The target was a DUF1284 domain-containing protein from Archaea.

Target sequence: MRIRAHHLLCIQGFQGYGYSDVFIKHMATVIAQLHMNPEITITDSLDEICGACPHNDGQRCIKCGESVVRIDHTVLEMIHTSQGSSWHASDAIELTRSRFATMEDVNRVCGTCQWRKQCAFYMGIKKREEKEREKGS

Starting nanobody, numbered sequentially along the chain: QVQLVESGGGLVQPGGSLRLSCAASRSSISDYDVGWYRQAPGKERESVASHINDRIIVYADSVKGRFTISRDNAKNTVYLQMNSLKPEDTAVYYCTTLRLRPYSYSWGQGTQVTVSS

Co-folded model of the target and the binder:
């Protein structure tokens, strides 16, 4: 299965919110396939999730003036791999978990995402850092 | 790790119905996505139905309108209601759980469903 690099983070934060019902169903379909621990190809181009996105212009998804391809390349750099690489889903997801551990890390990719408040990935890291700051105070 | 045990499989005639149950233990399924997979002889495993985060349900096209997934978090149990069964539904059916953070998944041992005259 093909997953664009920044969607590796989005699938982890998905709570059933998105641009449309069709988009939500596409996201849920991808997540359902992960029970198999499939081999995935990490891409910097459109994937199945993008096909239902209202911001897809046929070549790229642009939202709020940012190129999602640039965000994909940031993810690829942070997990030390290249476009077109193949991974078992468990290994790719574990790598993102280890490389996106702080708000500084996650804000490099998700800092302007409109879904941050509904995203369990983003909010999970944010809440963990807030608790650590309170304990250290 | 969630431990999963399926039941309710068996032999049924075409057009018949079966209800599969999946009892979970060692952890609550409320923190997990749950699903049903099947594997027919000589075929790859395929997703049949998934219940994502208690909100979203997804079915394979081949079973949509005939199969219904449900979950009862209080009983720690997942169900698959199978109606209008066809010979091509013959497979071993597996109950599954998935959580992505941290990545954790479990599969049951499977239950055989056979649809034949």
């Amino acid at each position: 299965m093909r997953i664009r690099a920044h969607h590796l983070l989005c699938i982890q934060g998905f709570q059933g919110y998105g641009y449309s019902d069709v988009f939500i169903k596409h996201m849920a379909t991808v997540i359902a396939q992960l029970h198999m621990n499939p081999e995935i190809t990490i891409t910097d181009s459109l994937d199945e999730i993008c096909g239902a996105c209202p911001h897809n212009d046929g070549q790229r998804c642009i939202k709020c003036g940012e190129s999602v391809v640039r965000i994909d390349h940031t993810v690829l750099e942070m997990i030390h791999t290249s476009q077109g690489s193949s991974w078992h889903a468990s290994d790719a997801i574990e790598l993102t978990r280890s490389r996106f551990a702080t708000m500084e890390d996650v804000n490099r990719v998700c800092g302007t995402c409109q879904w941050r408040k509904q995203c369990a990935f983003y909010m999970g890291i944010k809440k963990r850092e807030e608790k650590e700051r309170e304990k250290g105070s | 790790q969630v431990q999963l045990v399926e039941s309710g499989g068996g032999l049924v005639q075409p057009g018949g119905s079966l209800r599969l149950s999946c009892a979970a233990s060692r952890s609550s399924i409320s923190d997990y996505d749950v699903g049903w997979y099947r594997q027919a002889p000589g075929k790859e495993r395929e997703s049949v139905a998934s219940h994502i985060n208690d909100r979203i349900i997804v079915y394979a096209d081949s079973v949509k309108g005939r199969f219904t997934i449900s979950r009862d978090n209080a009983k720690n149990t997942v169900y698959l209601q199978m109606n209008s069964l066809k010979p091509e539904d013959t497979a071993v059916y597996y109950c599954t759980t998935l959580r992505l953070r941290p990545y954790s998944y479990s599969w049951g041992q499977g239950t055989q469903v056979t649809v034949s005259s």

All structures and outcomes described here were computed, and no affinity was measured.

## Variant 1

Carrying Gly35 to Arg and Arg101 to His, the binder was predicted to bind far worse than the starting design, which remained the working design. No reliable complex emerged. The binder's Gly35 had only grazed target His35, so arginine may have crowded that spot, while histidine may not have reproduced Arg101's packing against target Gln12 and Phe121.

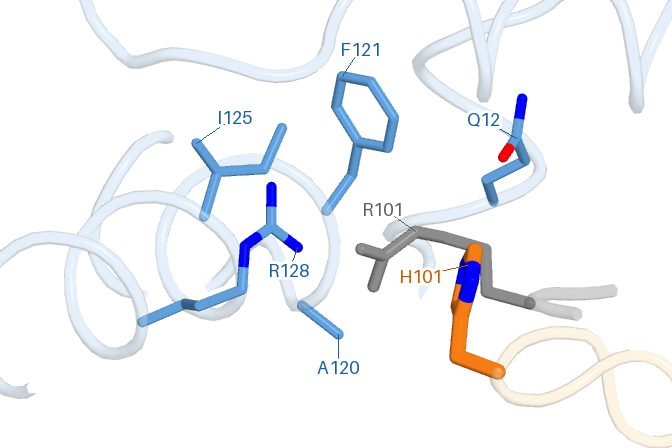
Arg101 to His, laid onto the earlier pose near target Gln12, Phe121 and Arg128, with the old side chain gray, the new one orange and target residues blue. Dashes in these pictures mark polar contacts in a single prediction; the text counts only contacts that most of the models share.

## Variant 2

The binder bearing Leu98 to Glu and Tyr103 to Val was predicted to engage the target far less tightly than the working design, and could not be placed with confidence. Leu98 had rested against target Leu34 and His35, where a partly buried charge could be costly. Valine also lacked the hydroxyl of Tyr103, which had hydrogen-bonded to the target's Leu34 backbone.

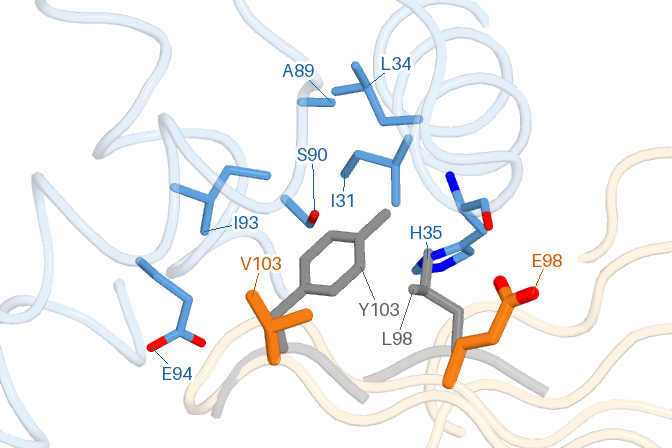
Tyr103 to Val and Leu98 to Glu, with target Leu34, His35, Ser90 and Ile93.

## Variant 3

In the Asp33 to Ile, Leu98 to Ser variant, the modelled interaction was greatly weakened, leaving no dependable pose. Asp33 had made only marginal contact with target Ile31 and His35. Serine offered little nonpolar surface to cover target Leu34 and His35 as Leu98 had, a plausible cause, although neither mutation was tested alone.

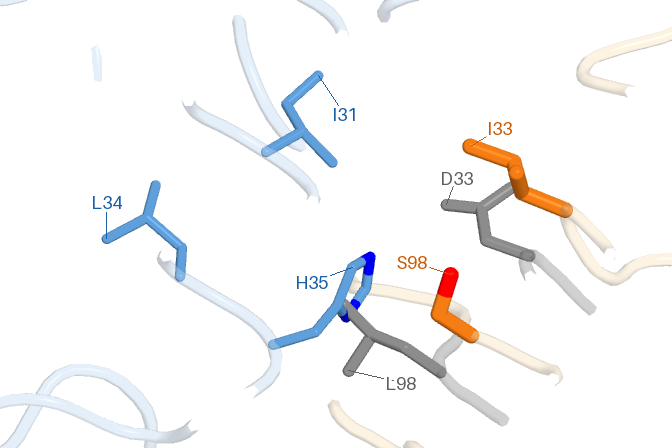
Leu98 to Ser and Asp33 to Ile, with target Ile31, Leu34 and His35.

## Variant 4

Carrying Gly35 to Lys and Leu100 to Val, the binder was expected to bind far worse than the working design. Its position on the target was uncertain. Lysine again put a long, charged side chain near target His35, and the shorter valine may have failed to reach target Ile11, Gln12 and Leu34, against which Leu100 had packed.

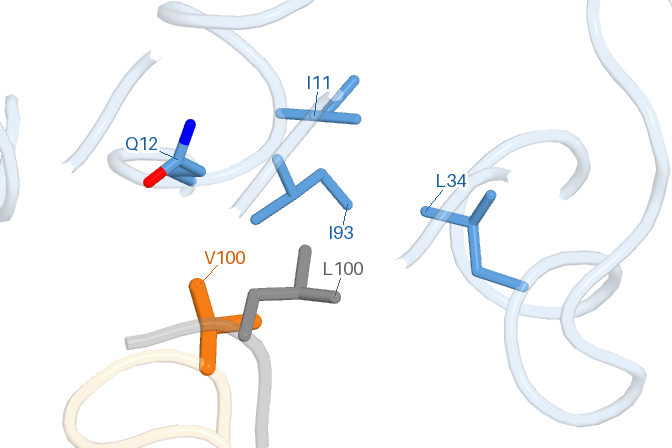
Leu100 to Val, laid onto the earlier pose beside target Ile11, Gln12 and Leu34.

## Variant 5

The binder bearing Arg55 to Thr and Leu98 to Thr was predicted to engage the target less tightly than the working design. Thr55 lost arginine's hydrogen bonds to the target backbone at Gln15 and Gly16. The binder's Thr98 and Asp33 now hydrogen-bonded to target His35 in place of Thr96, but positions 98 and 100 both lost contact with target Leu34. The new polar contacts apparently did not compensate.

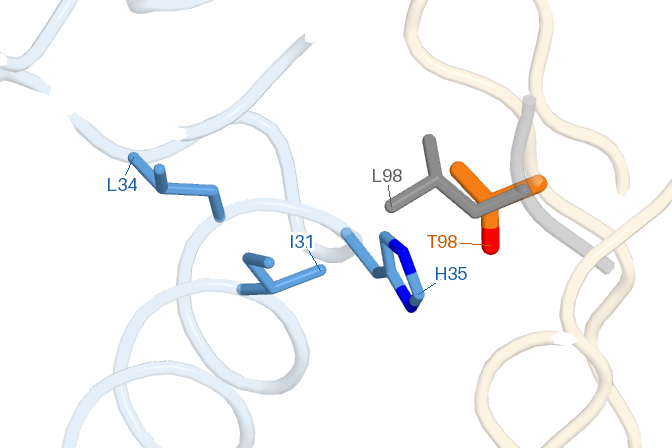
Leu98 to Thr, with target Ile31, Leu34 and His35.

## Variant 6

In the Arg55 to Gln, Thr97 to Val variant, the predicted interaction was preserved, and the working design was kept. Gln55 also gave up the backbone hydrogen bonds, while Val97, like threonine, scarcely met target His35. Those bonds therefore seemed dispensable, pointing to position 98 as the likelier problem in variant 5.

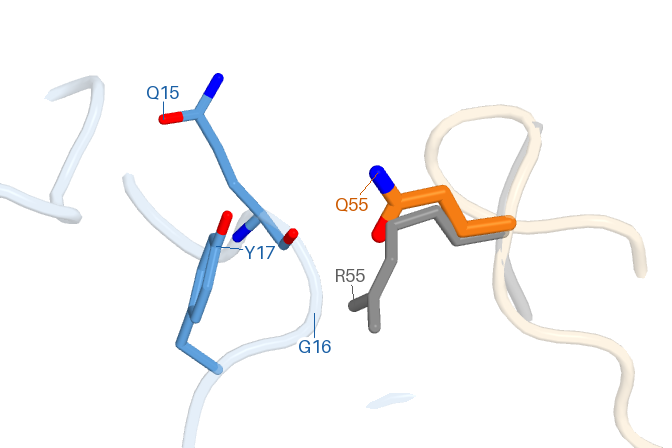
Arg55 to Gln, with target Gln15, Gly16 and Tyr17.

## Variant 7

Carrying Ile52 to Val and Val58 to Ile, the binder was predicted to bind better and became the working design. Both CDR2 residues kept their contacts on the target helix, Val52 with Ala28 and Ile31, and Ile58 with Ala28. Val52 additionally reached target Phe14, and Ile58 reached target Lys25. Together, these conservative changes probably improved the nonpolar fit.

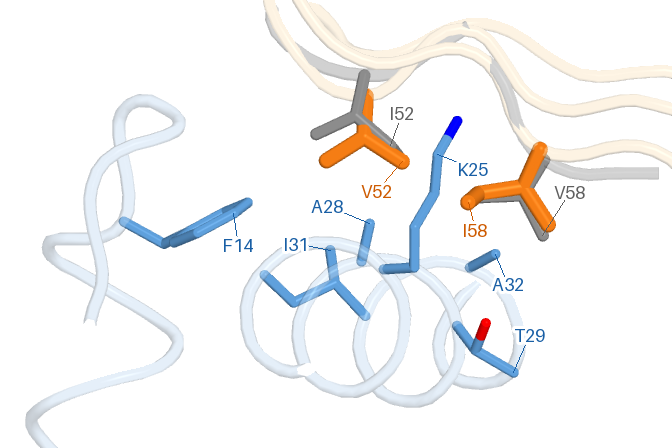
Ile52 to Val and Val58 to Ile, with target Phe14, Lys25, Ala28 and Ile31.

## Variant 8

The binder bearing Ile57 to Leu, Ile58 to Asp and Arg101 to Asp was predicted to engage the target far less tightly than the working design, with no credible pose. Ile57 had lacked a stable contact. Aspartates might have complemented target Lys25, Arg97 and Arg128, but the residues they replaced had also packed against target Ala28 and Phe121, surfaces probably ill suited to a short carboxylate.

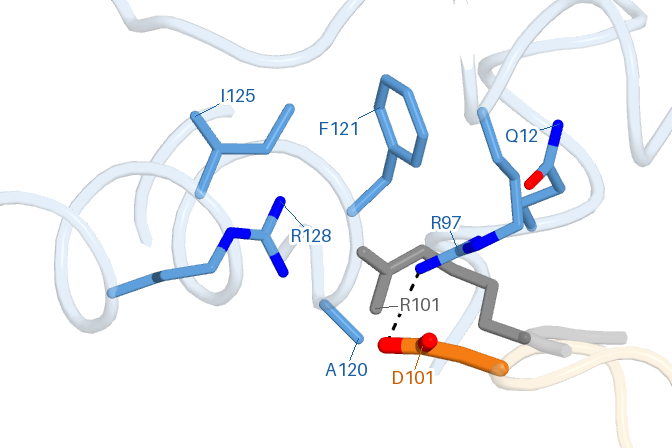
Arg101 to Asp, with target Arg97, Phe121 and Arg128.

## Variant 9

In the Arg101 to Tyr, Tyr105 to Phe variant, the computed interaction was greatly weakened. Tyr101 removed a positive charge near target Arg97 and Arg128, packed against target Arg97, Phe121 and Gly124, and hydrogen-bonded to Arg128. Position 105 shifted from target Asn37 to His35, and the binder's Tyr103 lost target Ala89. These changes did not readily explain so large a decline.

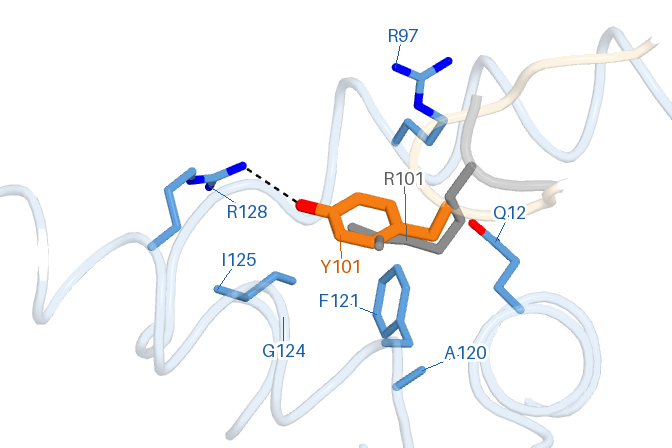
Arg101 to Tyr, with target Arg97, Phe121, Gly124 and Arg128.

## Variant 10

Carrying Ile58 to Glu, Thr97 to Ser and Pro102 to Trp, the binder was expected to bind far worse than the working design and had no trustworthy placement. Thr97 and Pro102 had hardly touched the target, although replacing proline could have reshaped CDR3. Glu58 again put an acid where isoleucine had covered target Lys25 and Ala28.

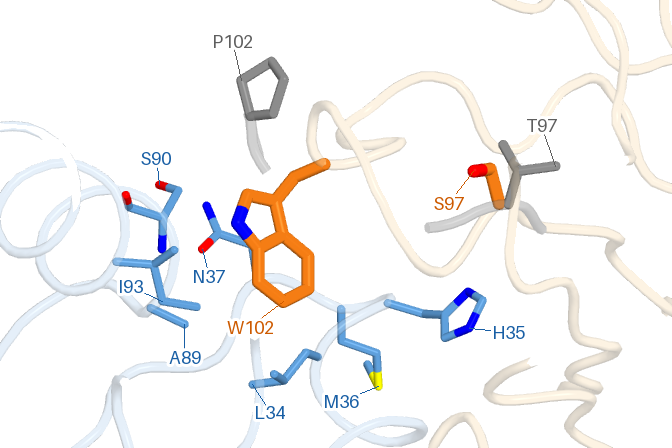
Pro102 to Trp and Thr97 to Ser, laid onto the earlier pose near target His35, Ser90 and Ile93.

## Variant 11

The binder bearing Leu98 to Ile, Arg101 to Asn and Tyr103 to Gln was predicted to engage the target less tightly than the working design. Asn101 hydrogen-bonded to target Gln12 but lost Phe121. Gln103 bonded to the target backbone at Ser90 instead of Leu34 and lost Asn37 and Ala89, while Ile98 no longer reached target Leu34. The binder's Asp33 and Tyr37 replaced Thr96 in bonding to target His35. Lost packing seemed to outweigh the new hydrogen bonds.

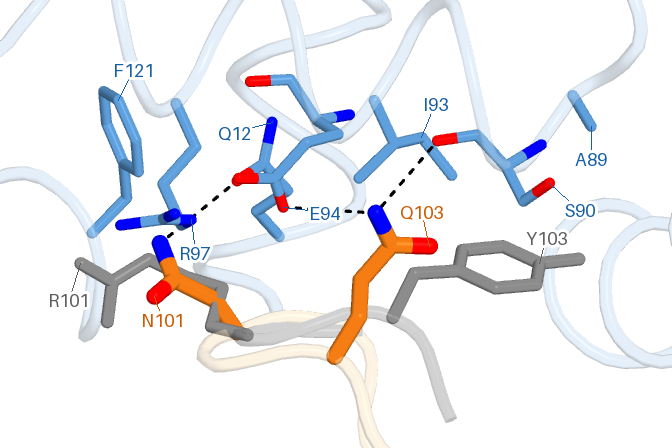
Tyr103 to Gln and Arg101 to Asn, with target Gln12, Ser90, Ile93 and Phe121.

## Variant 12

In the Val52 to Phe, Asn53 to Phe, Arg101 to Tyr variant, the predicted interaction was strengthened, making this the working design. Phe52 covered target Ala28 and Ile31, and Phe53 spread across target Phe14, Gln15 and Gly16, where asparagine had touched only Gln15. Tyr101 lay against target Phe121 and Gly124 without arginine's like charge. The binder's Leu100 gained target Ile31 and a backbone hydrogen bond to target Arg97, although it and Leu98 lost target Leu34. Broader aromatic packing probably helped, but Tyr101 had also appeared in variant 9, so its own contribution was unresolved.

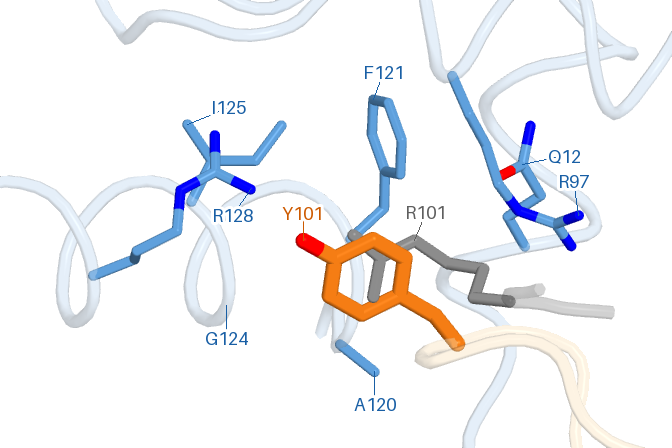
Arg101 to Tyr, with target Phe121, Gly124 and Arg128.

## Variant 13

Carrying Phe52 to Gly and Thr96 to Val, the binder was predicted to bind far worse than the working design, and no reliable complex formed. Glycine left no side chain to cover target Ala28 and Ile31. Valine matched threonine's shape but lacked the hydroxyl for bonding to target His35. Either loss could have been responsible.

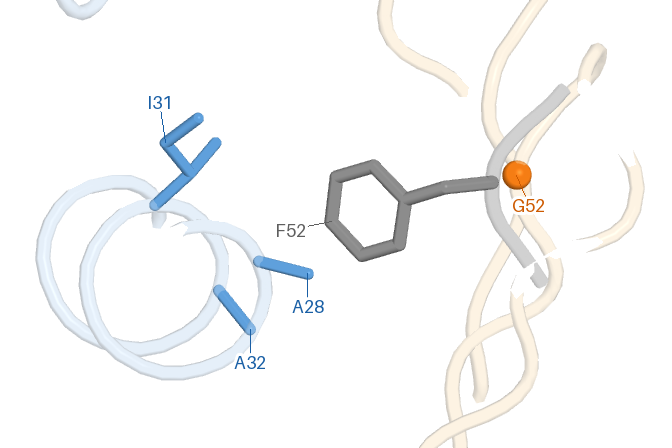
Phe52 to Gly, laid onto the earlier pose beside target Ala28, Ile31 and Ala32.

## Variant 14

The binder bearing Ile56 to Tyr and Tyr103 to Trp was predicted to engage the target about as tightly as the working design, which was retained. Tyr56 kept isoleucine's contacts with target Gly16 and Ile24. Whereas Tyr103 had by now packed only against target Arg97, Trp103 reached target Ile31, Leu34, Ser90 and Ile93 and hydrogen-bonded to Ser90. Two possible offsets were the loss of Leu100's backbone hydrogen bond and the approach of the binder's Lys64 to target Lys25.

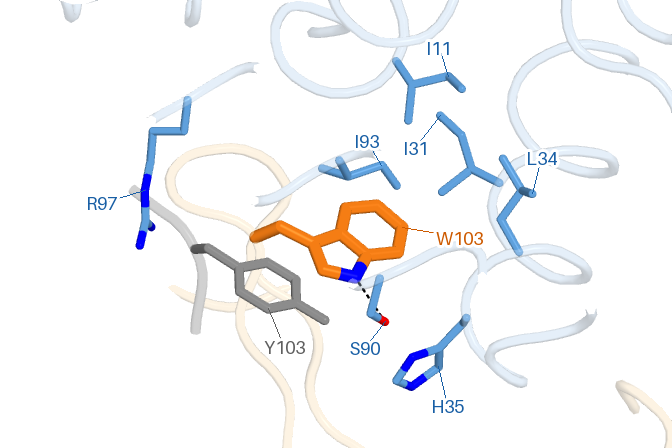
Tyr103 to Trp, with target Ile31, Leu34, Ser90 and Ile93.

## Variant 15

In the Phe52 to Ile, Tyr103 to Ile variant, the modelled interaction was greatly weakened. Ile52 exchanged target Ile31 for Ala32, and Ile103 moved from target Arg97 to Ile93 and Glu94. The binder's Tyr101 lost target Gly124, and Leu100 lost its backbone hydrogen bond. Removing two rings may have loosened the fit, although isoleucine had been tolerated at position 52 in the starting design.

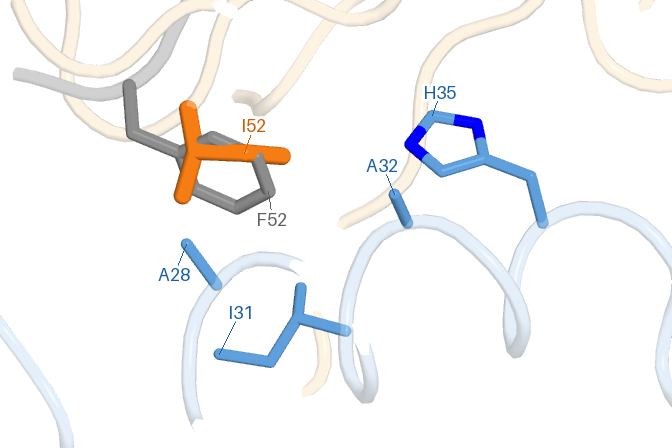
Phe52 to Ile, with target Ala28, Ile31 and Ala32.

## Variant 16

Carrying Asp33 to Asn and Phe52 to Trp, the binder was predicted to bind better and became the working design. Trp52 kept target Ala28 and Ile31 and added Ala32, and the binder's Leu100 gained target Phe14, though it lost its backbone hydrogen bond. Ile56 and Ile58 also lost target Gly16 and Ala28, respectively. The broad indole plausibly suited the flat surface left by the target's alanines. Position 33 made no stable contact before or after, but removing its charge may have contributed.

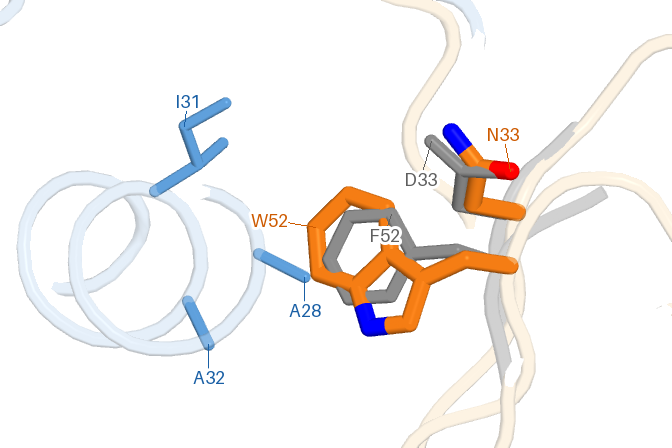
Phe52 to Trp and Asp33 to Asn, with target Ala28, Ile31 and Ala32.

## Variant 17

The binder bearing Trp52 to Ala and Thr96 to Met was predicted to engage the target far less tightly than the working design and could not be confidently positioned. Alanine was probably too small to span target Ala28, Ile31 and Ala32, and methionine could not reproduce threonine's hydrogen bond to target His35. As in variant 13, the two effects were inseparable.

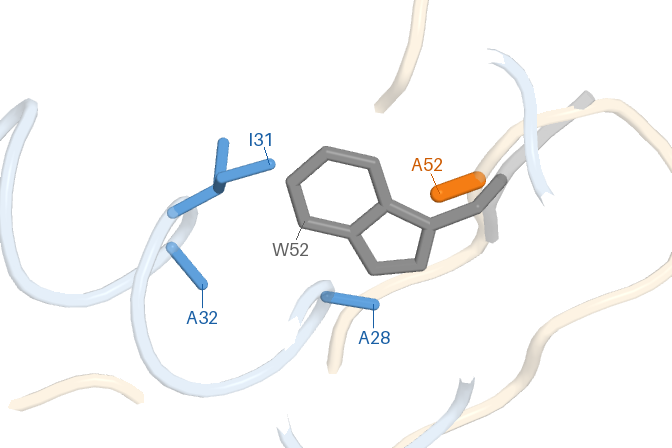
Trp52 to Ala, with target Ala28, Ile31 and Ala32.

## Resulting design and target preferences

Variant 16 was the best overall, with a confidently modelled interface and far better predicted binding than the starting design. It carried Asp33 to Asn, Ile52 to Trp, Asn53 to Phe, Val58 to Ile and Arg101 to Tyr.

Final sequence: QVQLVESGGGLVQPGGSLRLSCAASRSSISDYNVGWYRQAPGKERESVASHWFDRIIIYADSVKGRFTISRDNAKNTVYLQMNSLKPEDTAVYYCTTLRLYPYSYSWGQGTQVTVSS

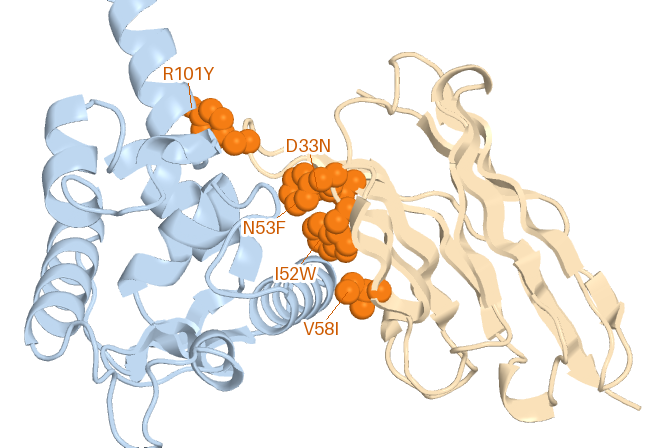
The whole final complex, with the target pale blue, the binder pale orange and side chains that differ from the start as orange spheres.

The predictions favored broad nonpolar coverage, although no mutation was tested alone. In CDR2, this meant a hydrophobic residue at position 52, best of all tryptophan, over target Ala28, Ile31 and Ala32, an aromatic at 53 along the target's Phe14 to Gly16 loop, and isoleucine at 58 against target Lys25. Positions 55 and 56 appeared more permissive.

Target His35 was enclosed by the binder's Tyr37, Thr96, Leu98, Tyr105 and Trp107, with Thr96 supplying a hydrogen bond. Elsewhere in CDR3, the predictions favored leucine at 100 against target Gln12, Phe14 and Ile31, and an aromatic at 103. Tyrosine at 101 fitted against target Phe121, but its benefit was uncertain.

The changes to avoid, each seen only in combinations predicted to bind worse, were long basic residues at binder position 35, glycine or alanine at 52, acids at 58, loss of the hydroxyl at 96, and replacement of Leu98 or Leu100.